Lessons from editing a minibinder against a RelE/ParE family toxin

The target is a type II toxin-antitoxin system RelE/ParE family toxin from Cytophagales, possibly a single domain of it.

Target sequence: MEKEETREYQVEFTPLSRYYFYEVLEYLYGLYPIGRAEQLADELEGMAQGLNYLPHRGKKEKWLSGREREYRFLLFNRTKRADIKIIYYIQENEGKVYVTDFFPTEMDIDKITGRSS

Starting minibinder sequence: MEEDFKDMDREEIIAKAKEALKNLLEKVESGGLSPEDLKKLLKDLKKKVYRIVRKLIKVFGDDEDFNPDVDDVFELLQKVMREVYQKEEEEEQQ

All structures here are computer models, and every binding effect is predicted from them rather than measured.

Incorporating M81D and E89R into the starting design, our first template, is predicted to reduce affinity sharply. The binder's Met81, in its third helix, lies against target Tyr22, Leu25, Glu26 and Tyr29, while its Glu89 only grazes target Pro33 and Ile34. The mutant cannot be placed reliably on the target. A short, charged aspartate plausibly suits this largely hydrophobic patch poorly, especially beside a glutamate, but the two edits cannot be judged separately.

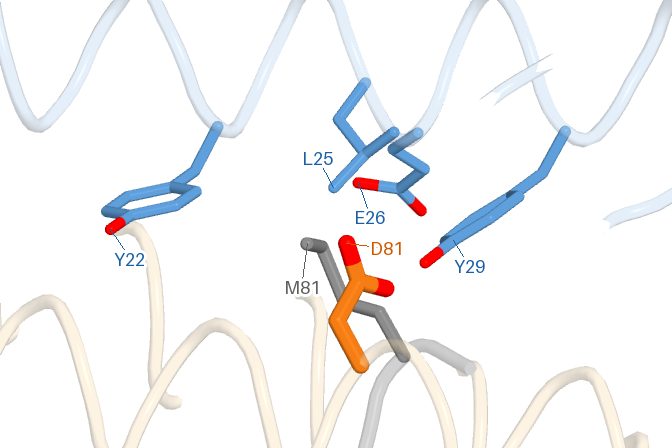
M81D with target Tyr22, Leu25, Glu26 and Tyr29; in close-ups the old side chain is gray, the new one orange and the target's residues blue. In every panel, a dashed line is a polar contact in that particular model; the discussion ignores those that don't recur across predictions.

When I57Y is introduced into the template, predicted binding is left essentially unchanged. Ile57, in the binder's second helix, rests on target Leu16, whereas the tyrosine finds no consistent partner. This contact therefore seems dispensable. The template stays.

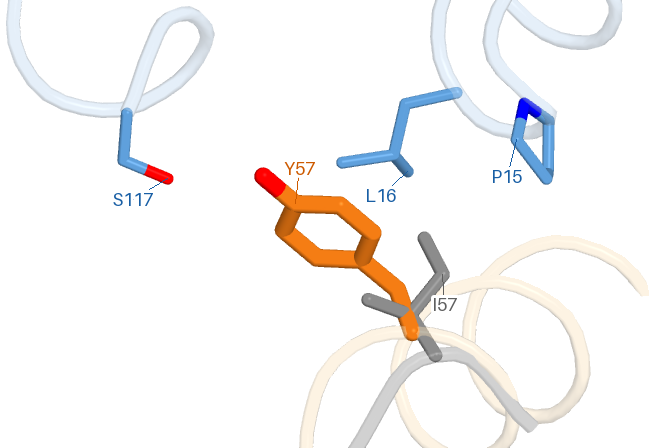
I57Y with target Pro15, Leu16 and Ser117.

For Q86I, the predicted outcome is no change in affinity. Gln86, in the binder's third helix, just brushes target Ile34. Isoleucine settles against that residue, and binder Glu89 gains a hydrogen bond to its backbone. Pairing two hydrophobic side chains is sensible chemistry, but it brings no clear benefit here, and the edit is not kept.

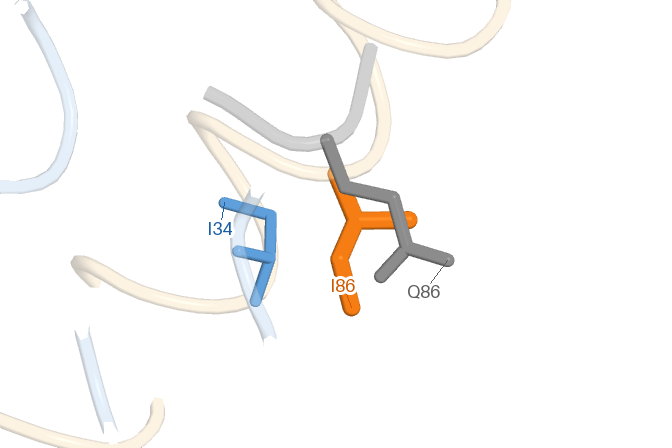
Q86I with target Ile34.

Binding strength for the E89V mutant is computed to be level with the template. Near the end of the binder's third helix, glutamate skims target Pro33 and Ile34, and valine skims only Ile34. With so little contact either way, the charge seems to matter little. Glu89 remains.

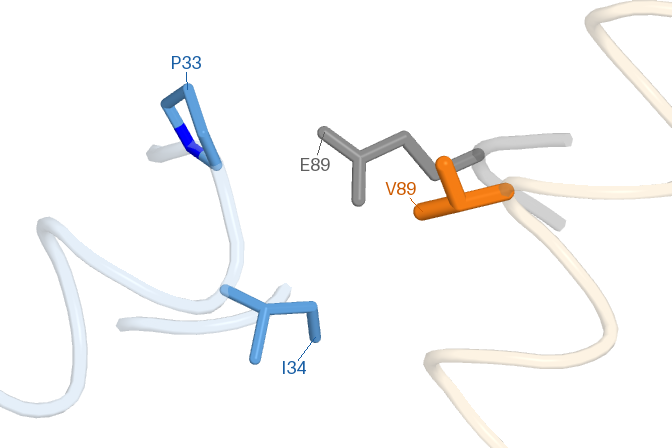
E89V with target Pro33 and Ile34.

After E64M and Y85Q, the binder is expected to bind more loosely. In the binder's loop, residue 64 moves from target Tyr98 to Pro15, leaving Tyr98 to binder Asp63. In the third helix, Tyr85 covers target Glu26 and Tyr29 and hydrogen-bonds to Glu26, but glutamine reaches only Tyr29 and Ile34. Losing the ring and its hydrogen bond is a reasonable explanation, although the loop edit may contribute. Both are discarded.

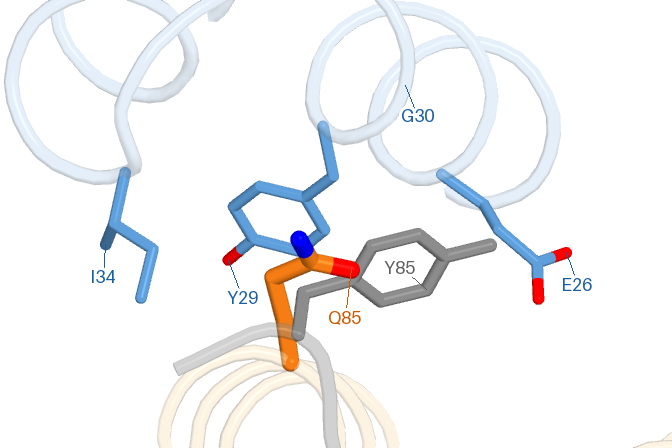
Y85Q with target Glu26, Tyr29, Gly30 and Ile34.

Incorporating V49A and D71V is predicted to lower affinity greatly. Val49, in the binder's second helix, has only a glancing contact with target Tyr19, which alanine loses. Asp71, in the third helix, forms a salt bridge with target Arg18. Valine still touches that arginine but cannot balance its charge. The broken bridge is the more obvious suspect, though this pair does not isolate it, and neither edit is kept.

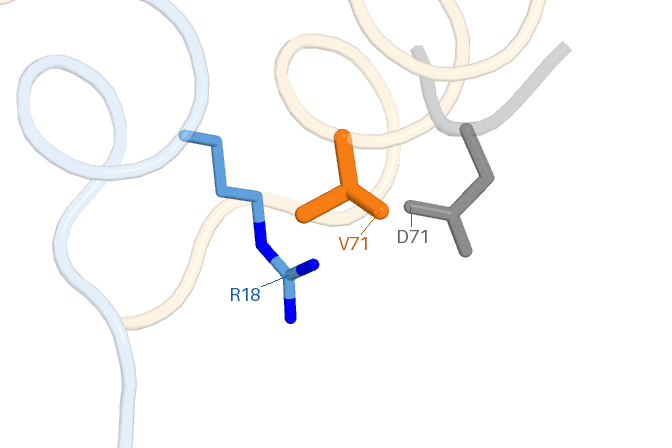
D71V with target Arg18.

When V53T and R82L are introduced, modelled binding is severely weakened. Val53, in the binder's second helix, sits on target Pro15 and Leu16. Arg82, in the third, lies along target Tyr29 and Ile34 and makes a salt bridge to Glu38. The mutant docks differently, with Thr53 against target Tyr22 and Leu82 lacking a stable partner. Either a hydroxyl on a hydrophobic patch or the missing charge could unsettle the original arrangement. The template stays.

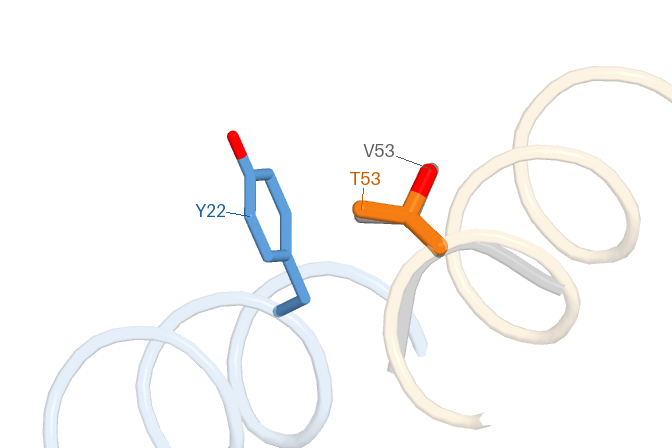
V53T with target Tyr22, with the old binder superimposed on the new pose.

For R54L, the prediction is no change in affinity. Arg54, in the binder's second helix, leans on target Leu16, and leucine does the same. Elsewhere, binder Phe66 meets target Glu12 and binder Gln86 meets Ile34. Arginine's positive charge appears unnecessary, but leucine offers no advantage and is not adopted.

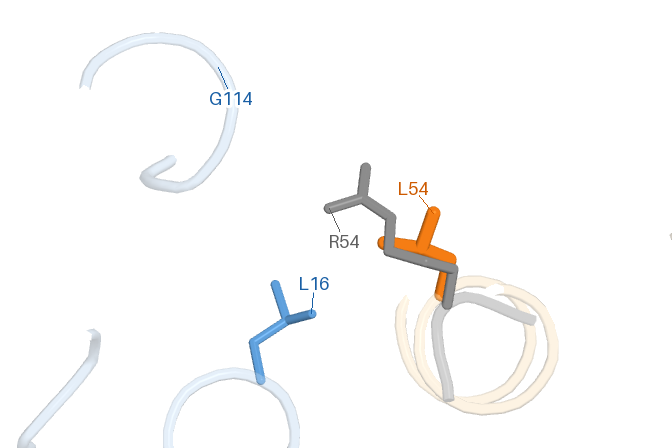
R54L with target Leu16 and Gly114.

Predicted binding strength for the Q78M mutant is level with the template. Gln78, in the binder's third helix, rests on target Tyr22 and Leu25, and methionine keeps these partners. The two side chains have similar length and flexibility, so a more hydrophobic tip seems to add little by itself. Gln78 stays.

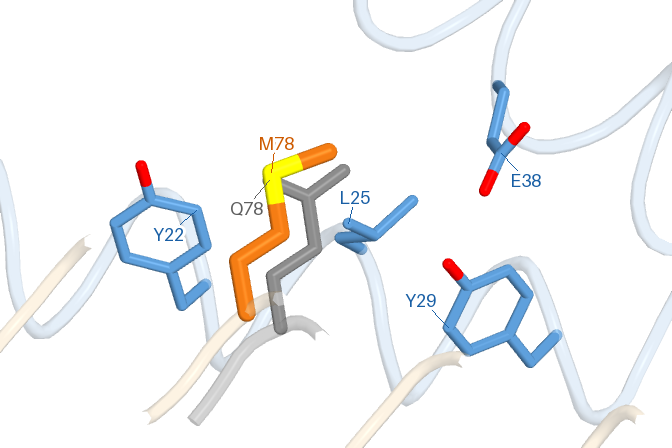
Q78M with target Tyr22, Leu25, Tyr29 and Glu38.

After R54M, the binder is expected to bind as before. Methionine makes lighter contact with target Leu16 than arginine does, while binder Glu64 gains a hydrogen bond to target Tyr89. Together with the leucine mutant, this suggests that position 54 contributes little. The template is unchanged.

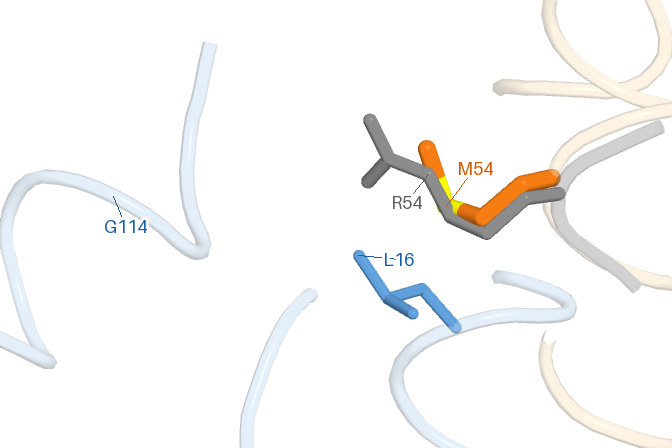
R54M with target Leu16 and Gly114.

Incorporating D44E and V49I is predicted to boost affinity. Both sit in the binder's second helix. Residue 44 has no persistent target contact before or after, and residue 49 still only grazes target Tyr19, so the contacts do not explain the gain. Glutamate generally favors helices more than aspartate does, and isoleucine may fill space better, but these are conjectures and neither edit can take sole credit. Both are carried forward in the new template.

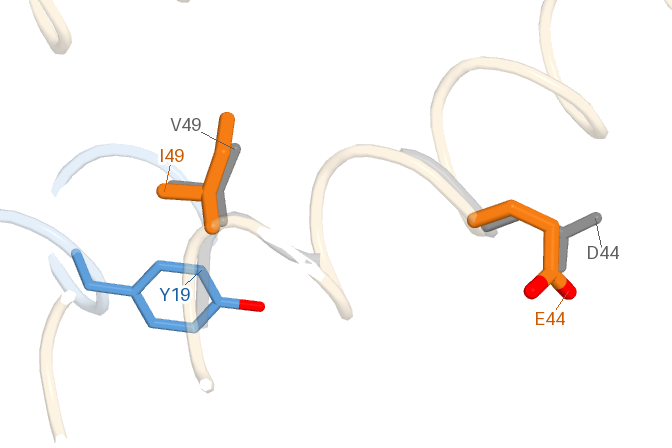
V49I and D44E with target Tyr19.

When M81L is introduced into this template, predicted binding is drastically weakened. The binder shifts to another pose, and residue 81 leaves target Tyr22, Leu25, Glu26 and Tyr29 for Glu38. Because this is a single edit, it shows that hydrophobicity alone does not satisfy the position in the model. Methionine's long, unbranched chain probably fits where the shorter, branched leucine cannot, a reading that also fits the earlier aspartate mutant. Met81 stays.

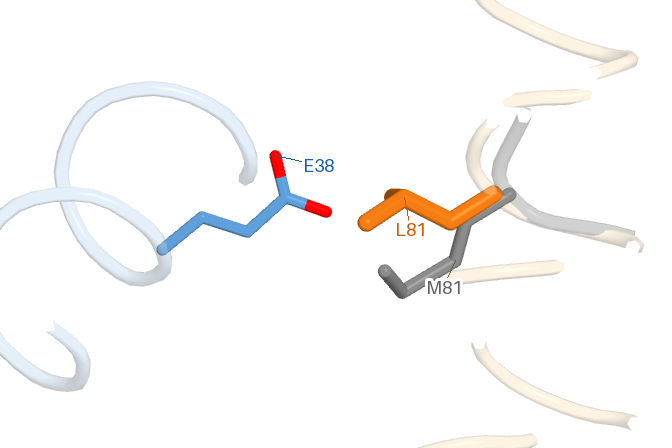
M81L with target Glu38, with the old binder overlaid on the new pose.

For D65V, the computed outcome is no change in affinity. Asp65, in the binder's loop, has no regular partner in the template. Valine lightly touches target Glu12, Phe13, Thr14 and Pro15, where a strand leads into a helix. Such fleeting contacts probably bury too little surface to matter, and the edit is dropped.

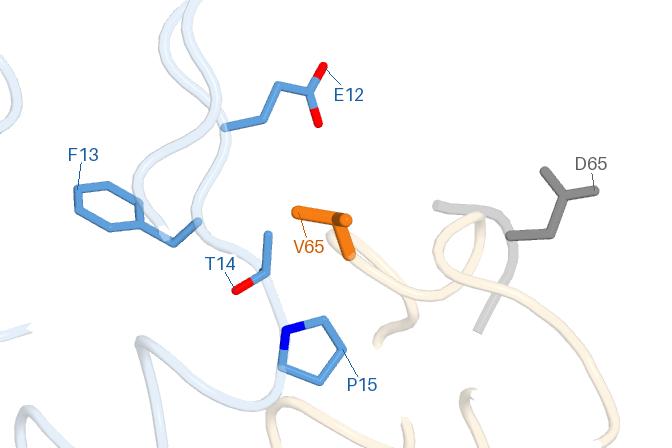
D65V with target Glu12, Phe13, Thr14 and Pro15, with the old binder superimposed on the new pose.

Modelled binding strength for the E64L mutant matches that of the template. Binder Glu64 now only brushes target Glu12. Leucine instead rests on target Pro15, but binder Ile57 and Phe66 lose their own contacts with that proline, so the edit may simply trade one contact for others. It is not kept. Its neutrality also hints that Y85Q, rather than the similarly hydrophobic E64M, drove the loss in that earlier pair.

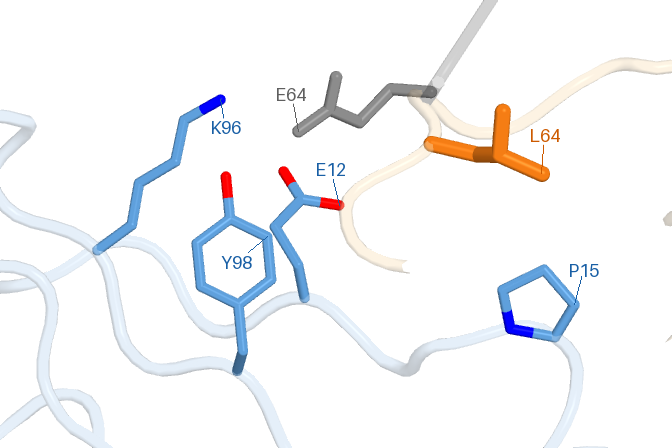
E64L with target Glu12, Pro15, Lys96 and Tyr98.

After Q78H, the binder is predicted to bind tighter. Histidine keeps glutamine's contacts with target Tyr22 and Leu25, and also reaches Glu38 and hydrogen-bonds to it. Binder Tyr85 and Glu89 close in on target Ile34, with Glu89 hydrogen-bonding to its backbone. In exchange, binder Arg82 loses its salt bridge to Glu38, and binder Ile57 and Phe66 leave target Pro15. Since methionine was neutral here, the benefit plausibly comes from a ring that can both pack and donate a hydrogen bond. This mutant becomes the template.

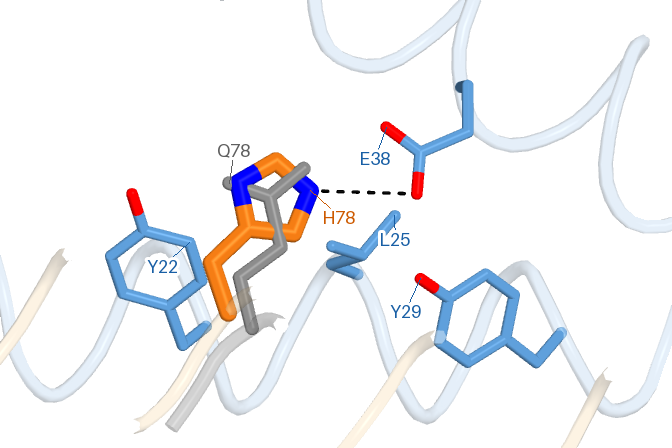
Q78H with target Tyr22, Leu25, Tyr29 and Glu38.

Incorporating V53I and Y85I is predicted to reduce affinity steeply. Binder Ile53 keeps valine's partners, target Pro15 and Leu16. Binder Ile85 retains target Tyr29 and Ile34 but loses all contact with Glu26, including the hydrogen bond. Target Glu38 also returns from binder His78 to Arg82. Both replacements of Tyr85 give up Glu26 and accompany a predicted loss, which points to the tyrosine, though each comes with a second edit. Neither of these edits is kept.

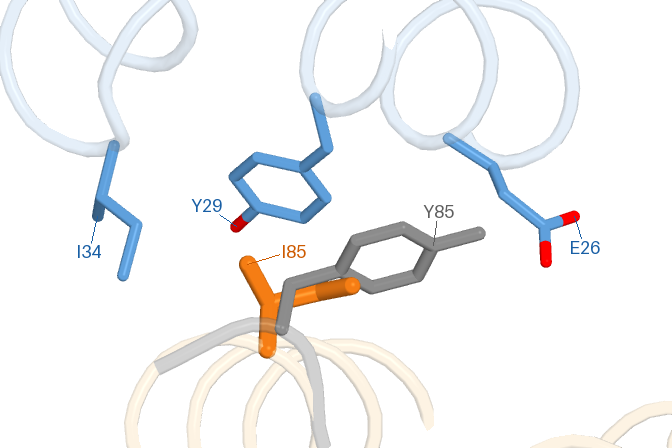
Y85I with target Glu26, Tyr29 and Ile34.

When Y50E is introduced, predicted binding is essentially unaltered. Tyr50, in the binder's second helix, covers target Leu16 and Tyr19. Glutamate keeps Tyr19 and hydrogen-bonds to target Tyr20, while binder Arg54 takes up Leu16 and also bonds to Tyr20. The new polar contacts may offset the lost ring. Tyr50 stays.

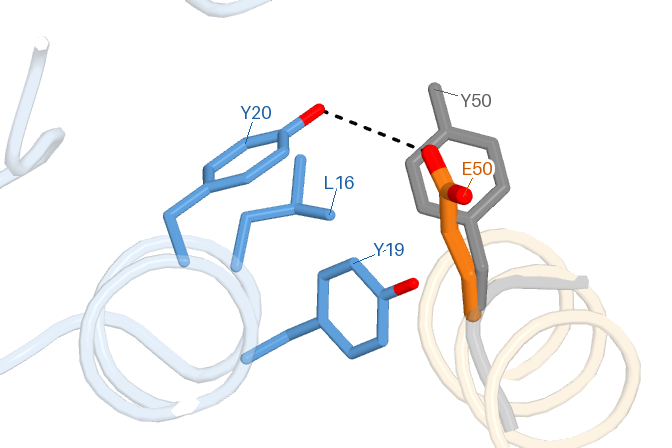
Y50E with target Leu16, Tyr19 and Tyr20.

The best design overall carries D44E, V49I and Q78H. It is predicted to bind more strongly than the starting design, and its interface is modelled with confidence.

Final sequence: MEEDFKDMDREEIIAKAKEALKNLLEKVESGGLSPEDLKKLLKELKKKIYRIVRKLIKVFGDDEDFNPDVDDVFELLHKVMREVYQKEEEEEQQ

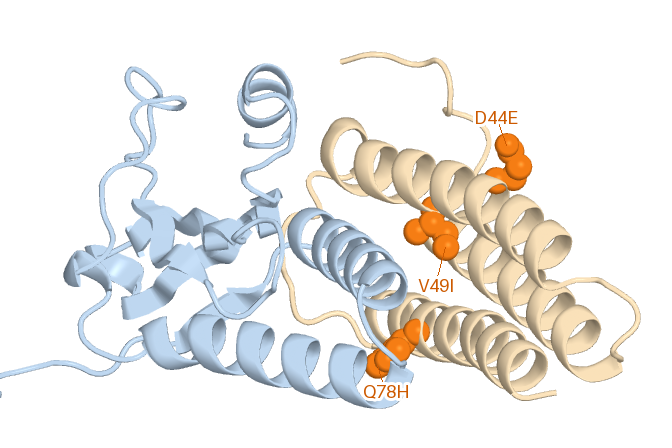
The whole final complex, with the target pale blue, the binder pale orange and side chains that differ from the start as orange spheres.

The predictions favor a binder whose third helix lies along the target helix bearing Arg18, Tyr22, Leu25, Glu26 and Tyr29. The clearest requirement is a long, flexible hydrophobic side chain at binder position 81, where methionine is preferred even to leucine. Binder position 78 does best with histidine, which combines packing with a hydrogen bond to target Glu38. Paired edits suggest, less firmly, keeping tyrosine at binder position 85 for target Glu26 and Tyr29, and an acid at position 71 for target Arg18.

On the binder's second helix, the predictions favor the Glu44 and Ile49 pair and retaining the small hydrophobic Val53 against target Pro15 and Leu16, although none is tested alone. Binder Lys46 forms salt bridges with target Glu23 and Glu26, and binder Phe74 covers target Arg18, Tyr19 and Tyr22, but neither is varied, so their importance is only inferred.

The changes to avoid are shortening or charging binder Met81, removing the ring and hydroxyl of Tyr85, neutralizing Asp71, and combining V53T with R82L. Binder positions 50, 54, 57, 64, 65, 86 and 89 tolerate the single edits tried, but simply making the edges of the interface more hydrophobic brings no predicted gain.